A tryptophan sits among valines, prolines and loop glycines at the binding site of this target, an unannotated protein (possibly one domain of it) from an uncultured Jatrophihabitans species.

Target sequence: MSNPSYHVVSFAADFDLGSFDFGEAGYNDWLTRHASASVKAGVCAVYLLIERLPHRERVVGYFAINPTQVVREQAPLSLSRGWPLSVPAWNLGKLAVHVDLRVDKDAQWGRQLLREALETIVRVADVGGGKVIVVDADNPGLLDFYTRNGFKATGNDRDLSLYMKVSTARKAFNS

Starting minibinder, 75 residues: NLEKFFESWEYRRKVVVKILQTAKSFEELKELSFEEIRKKYPEVTEEDFNKVLEKLRGVLKRFSKNSELFKAALD

Predicted structure:
């Protein structure tokens, strides 16, 4: 029996997007209903994690990045001290791993996909600028996930955004 | 206008996104043609494409990348 292989590829609508299941309708629906239009408009870059076997493949994860700006007052004070009023940033707008992969705690698929997303951002920031990476944690579990992986919250109870300096992420890839 | 392009980092990041979404992988950036971009994003000029792509290819030379993920934990 062949072992599956796992590949990160650019979004295309002809993948079986319906095979993806994060366990929350919002993340499933974004991929199936909204990703294609966002890519066509050129407003975000979307990447799929593909599980591949000789006779089948399925979508088992994705992440999306888009350029944005962060207003100094929205960011944690430890990061924003000395900023101009706003700074260029990269938003990691969505990052999701299939429920089937999340049961494998030893593989840490979410952390692996996050590393791929951060490496992508670091590379593109060297070209297009960007000082900070922003994520929105839509729920407490994602908040915990990003916090454990080096993102910093603002301390504002209503704000589920978390932040990481691009320079911090770059150091992780040079070590 | 080249100077305005480079003075507008927001526009530049948008061109980066479009290039990333035209290439099927980081490896394909090495051989991506302007015709592929023009077909998908006709608003991107050849000048903008060449400038951004040249820099993206330079970044790839500094960072060897394998897009395949492994089942085993990274940490």

All structures and outcomes here come from computation, and no affinity has been measured. Each round makes replacements in the baseline, the best binder so far, and only those that improve on it carry forward.

## Round 1

Problem: What does L20A/S67H do?

Solution: It is predicted to weaken binding. Leu20, in the binder's helix 2, rests against target Ala45 and Val124, while binder Ser67 pairs backbones with target Val8. The variant has no reliable pose, but alanine may underfill the hydrophobic patch.

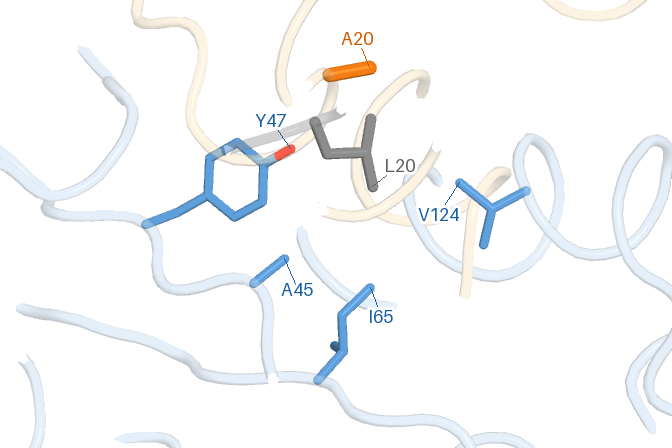
L20A overlaid on the baseline pose, old side chain gray and new orange, with target Ala45 and Val124 in blue. Here and below, any dashes link polar atoms that lie close in one sampled model; a bond that most other predictions lack is treated as absent in the text.

## Round 2

Problem: How does Y41F/K65G/L69F/F70R fare?

Solution: The modelled interface deteriorates, leaving the binder's placement uncertain. Glycine cannot keep Lys65's salt bridge to target Glu116, and phenylalanine may fit poorly where Leu69 meets target Val8, Leu49 and Trp109.

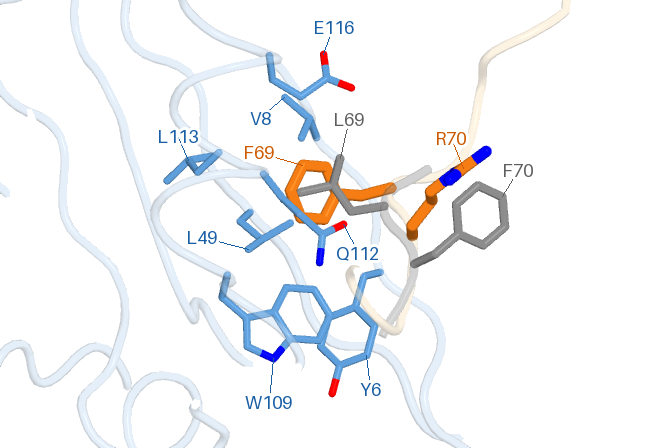
L69F/F70R near target Val8, Leu49, Trp109 and Gln112.

## Round 3

Problem: What follows from Q21E/K65N/F70I/A72P?

Solution: Computed binding goes down, with no dependable pose. Binder Gln21 lies against target Val39, Ala45 and Val46, a nonpolar setting that probably disfavors glutamate's charge. Losing the Lys65 salt bridge could also contribute.

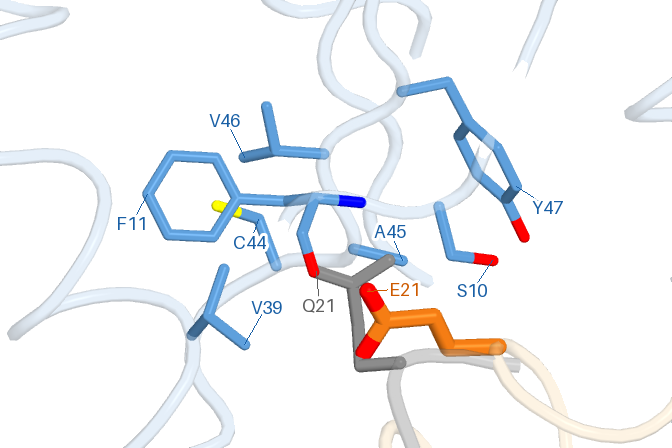
Q21E beside target Val39, Ala45 and Val46.

## Round 4

Problem: Does R12H/V16Y/Q21M/K71M help or hurt?

Solution: The set is predicted to destabilize the complex. Binder Val16 touches target Val124 and Val127, where tyrosine may be too bulky, and binder Arg12 hydrogen-bonds to the latter's backbone. Without a trustworthy pose, no single replacement can be blamed.

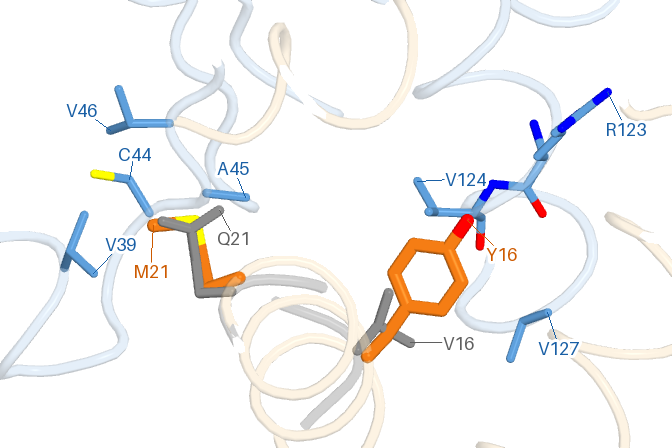
Q21M/V16Y overlaid near target Val39, Ala45, Val124 and Val127.

## Round 5

Problem: What is the effect of R12L/Y41L?

Solution: The modelled interaction gets weaker. Binder Arg12 and Tyr41 hydrogen-bond to the target backbone at Val127 and Val39, respectively. Leucine side chains cannot, which may matter, although the new geometry is unresolved.

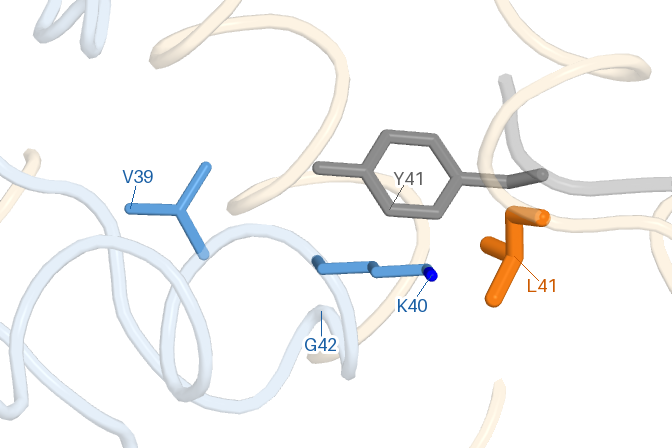
Y41L overlaid near target Val39, Lys40 and Gly42.

## Round 6

Problem: How does F63Y/E68A compare with the baseline?

Solution: It is predicted to strengthen binding and becomes the baseline. In a binder loop, Tyr63 keeps phenylalanine's contact with target Arg123 and adds a hydrogen bond to target Asp126. That plausibly outweighs the contact with target His7 that Ala68 gives up.

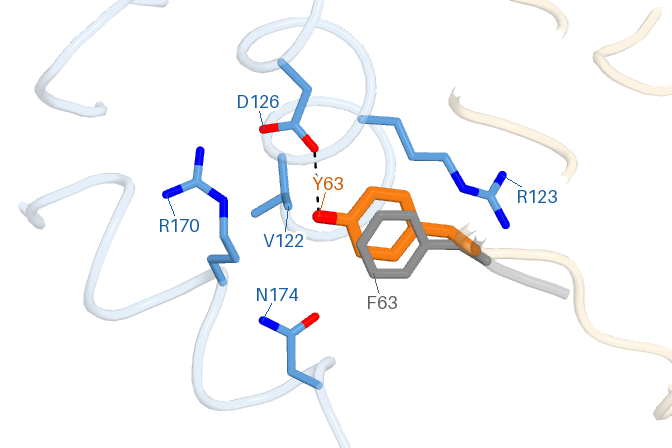
F63Y beside target Arg123, Asp126 and Arg170.

## Round 7

Problem: What happens with E10Q/D75N?

Solution: Computed binding goes down sharply, and no clear pose emerges. Binder Glu10 only grazes target Gln69, and the binder's terminal Asp75 has no lasting partner. Both lose a negative charge, but the contacts do not explain the drop.

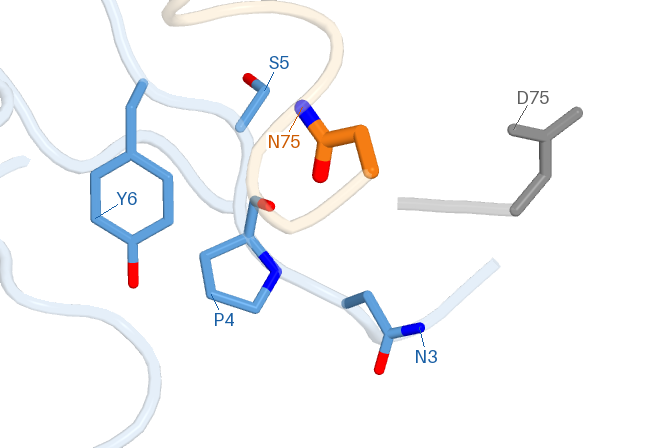
D75N overlaid near target Asn3, Pro4 and Tyr6.

## Round 8

Problem: Where does L20W/Q21V/R62H/F70W lead?

Solution: The modelled interface deteriorates greatly, with no settled arrangement. Tryptophan may crowd Leu20's place against target Ala45 and Val124, and histidine is unlikely to preserve Arg62's salt bridge to target Asp126.

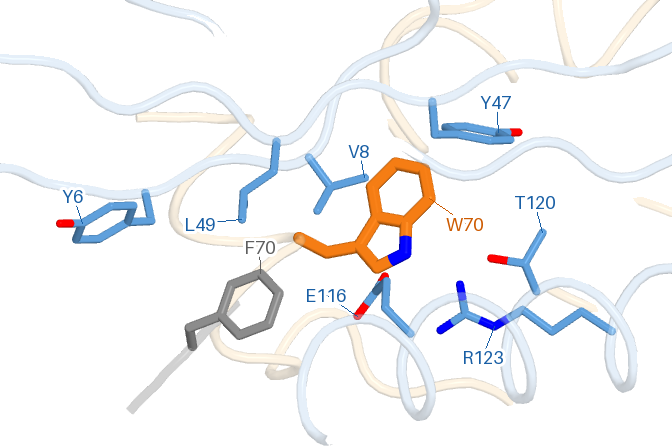
F70W overlaid near target Tyr6, Leu49 and Glu116.

## Round 9

Problem: What does N1M/Q21E change?

Solution: It is predicted to weaken binding severely. Binder Asn1 has no stable target contact, so suspicion falls on the new charge beside target Val39 and Ala45, though the pose is too uncertain to confirm this.

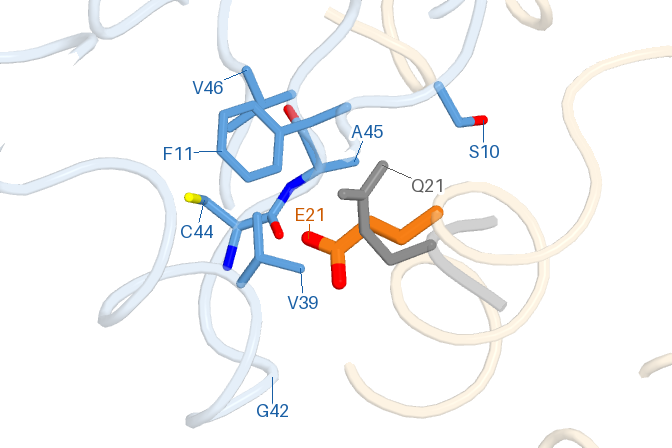
Q21E overlaid near target Val39, Ala45 and Val46.

## Round 10

Problem: How does the complex respond to R13M/Y41F?

Solution: Computed binding is essentially unchanged, so the baseline stays. Binder Met13 retains arginine's contacts with target Pro67 and Trp90, and binder Phe41 still touches target Gly42. Hydrogen bonds to the target backbone at Thr68 and Val39 disappear, perhaps offset by new packing from binder Phe5 and Phe6.

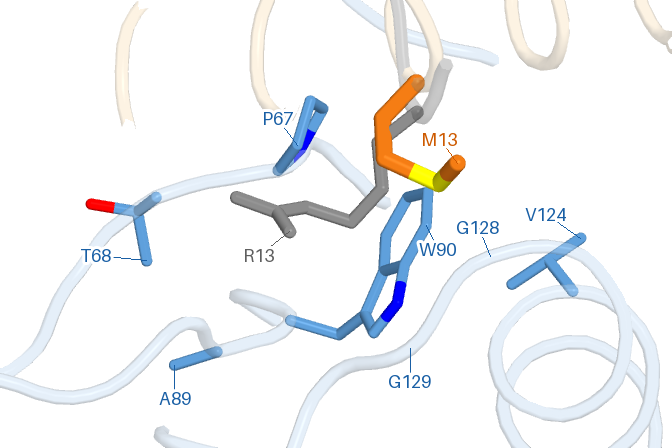
R13M beside target Pro67, Thr68 and Trp90.

## Round 11

Problem: What comes of V16L/K55R?

Solution: The modelled interaction gets stronger, and both replacements are kept. The longer Leu16 reaches target Trp90 as well as Val124 and Val127. Arg55, in binder helix 5, adds hydrogen bonds to the target backbone at Asp126 and Val127. Either could be responsible, and the binder also shifts.

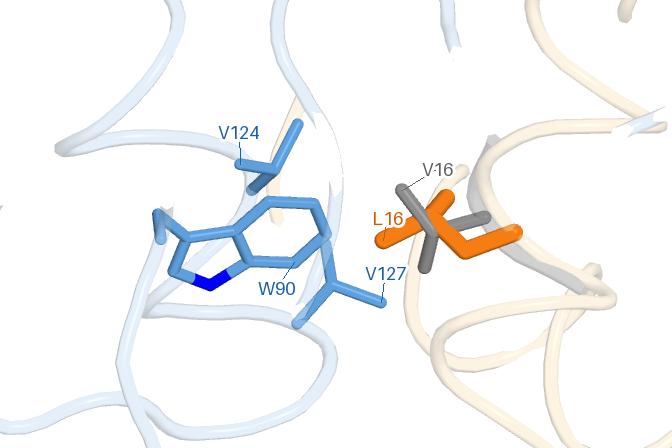
V16L among target Trp90, Val124 and Val127.

## Round 12

Problem: Does L56F/R62K help or hurt?

Solution: It is predicted to destabilize the complex markedly. Phe56 touches target Val127 as leucine does, but Lys62 loses arginine's salt bridge to target Asp126, and the binder moves. Positive charge alone seems insufficient, though the larger ring may share the blame.

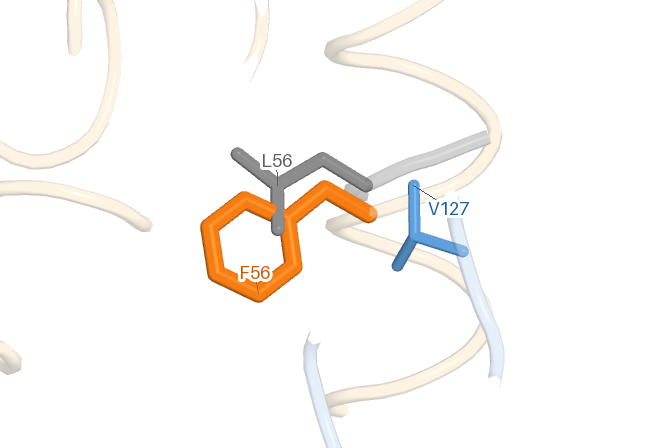
L56F beside target Val127.

## Round 13

Problem: How does Q21E/E28D fare?

Solution: The modelled interaction gets much weaker. Binder position 28 makes no persistent contact either way. Glu21 still meets target Val39 and Ala45 and even gains a hydrogen bond to target Val46's backbone, so burying its charge probably costs more than that bond returns.

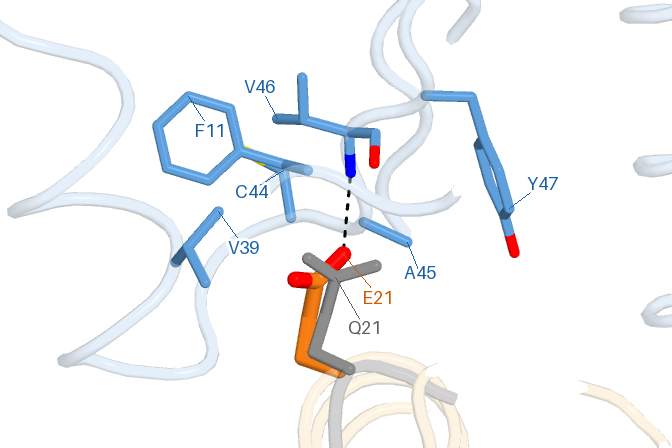
Q21E among target Val39, Ala45, Val46 and Tyr47.

## Round 14

Problem: What is the effect of Q21M/L56V?

Solution: The modelled interface improves, giving a new baseline. Met21 extends glutamine's contacts with target Val39 and Ala45 to Ser10, Val46 and Tyr47, suggesting that a flexible nonpolar chain suits this patch. The smaller Val56 still touches target Val127, and the binder shifts so that its Ala23 and Lys24 backbones hydrogen-bond to target Ser10.

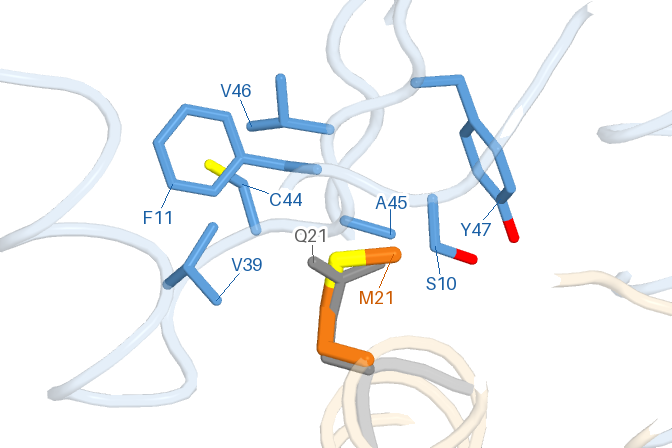
Q21M among target Ser10, Val39, Ala45 and Tyr47.

## Round 15

Problem: What follows from M21E/D75N?

Solution: Computed binding goes down steeply. Glu21 trades methionine's broad packing, including target Ser10 and Tyr47, for a hydrogen bond to target Val46's backbone. Charge burial is again plausible. Binder Asn75 has no steady partner, yet its presence in round 7 means it cannot be cleared.

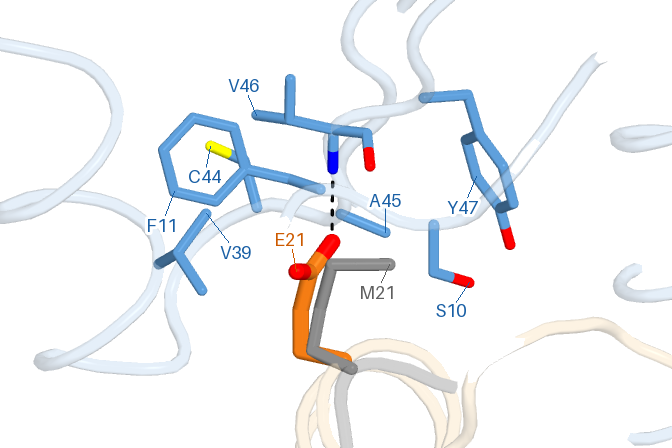
M21E among target Ser10, Val39, Val46 and Tyr47.

## Round 16

Problem: What happens with Y41F/V56L?

Solution: The pair is predicted to weaken binding. Lacking the hydroxyl, binder Phe41 loses the hydrogen bond to target Val39's backbone. Leu56 keeps contact with target Val127, but its bulk may suit the shifted pose less well. The two effects cannot be separated.

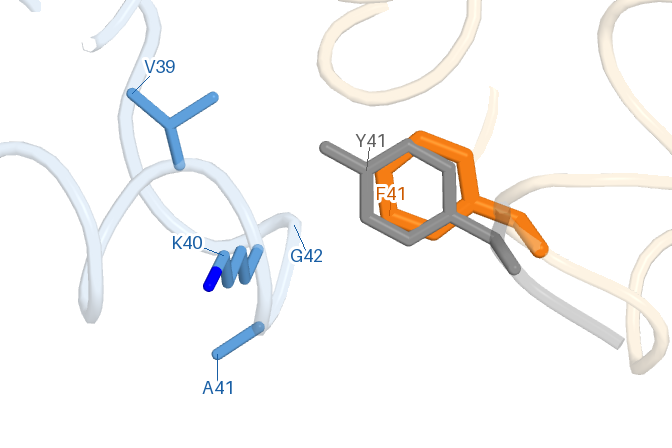
Y41F near target Val39, Lys40 and Gly42.

## Round 17

Problem: What does E7K/W9V/R13M/Y41V do?

Solution: It is predicted to stabilize the complex and is adopted. Met13 gives up arginine's hydrogen bonds but nestles against target Pro67, Pro88, Ala89, Trp90, Gly129 and Gly130. Binder position 9 switches from target Gly128 to Pro88, while binder Lys7 and Val41 make no lasting contact. Nonpolar fit may explain the gain, though round 10 suggests that R13M depends on its companions.

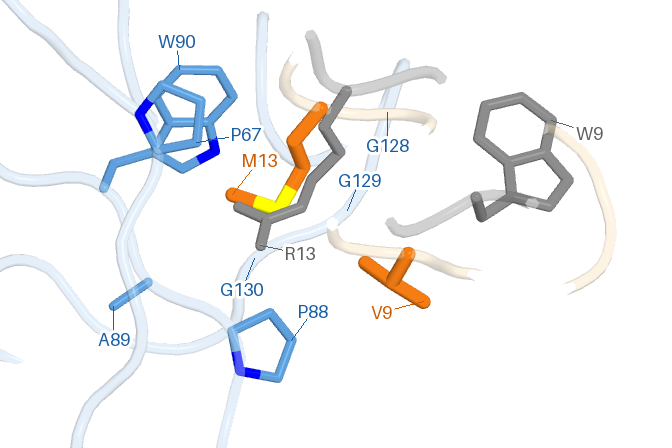
R13M/W9V near target Pro67, Pro88, Trp90 and Gly129.

## The resulting design

The best design comes from round 17 and has far stronger predicted binding than the start. It carries E7K/W9V/R13M/V16L/Q21M/Y41V/K55R/L56V/F63Y/E68A.

Final sequence: NLEKFFKSVEYRMKVLVKILMTAKSFEELKELSFEEIRKKVPEVTEEDFNKVLERVRGVLKRYSKNSALFKAALD

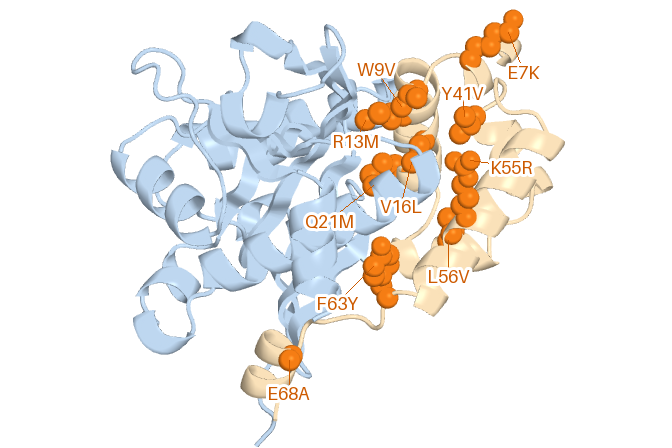
The final complex, target pale blue and binder pale orange, with side chains that differ from the start as orange spheres.

The predictions favor a nonpolar face on binder helix 2: Met13 and Val17 against target Pro67 and Trp90, Leu16 and Leu20 against target Val124, and Met21 against target Val39, Ala45 and Tyr47. The following binder loop offers its backbone to target Ser10.

Around target Asp126 and Val127, they favor hydrogen-bond donors, namely binder Arg55, Arg62 and Tyr63, beside a compact Val56. Binder Phe70 supplies an aromatic ring for the patch around target Leu49 and Trp109.

The most consistent thing to avoid is glutamate at binder position 21. Very small or large side chains at 20, aromatics at 16 or 56, and loss of Arg62 or Phe70 also accompany weaker predicted binding, though each is tested only alongside other replacements.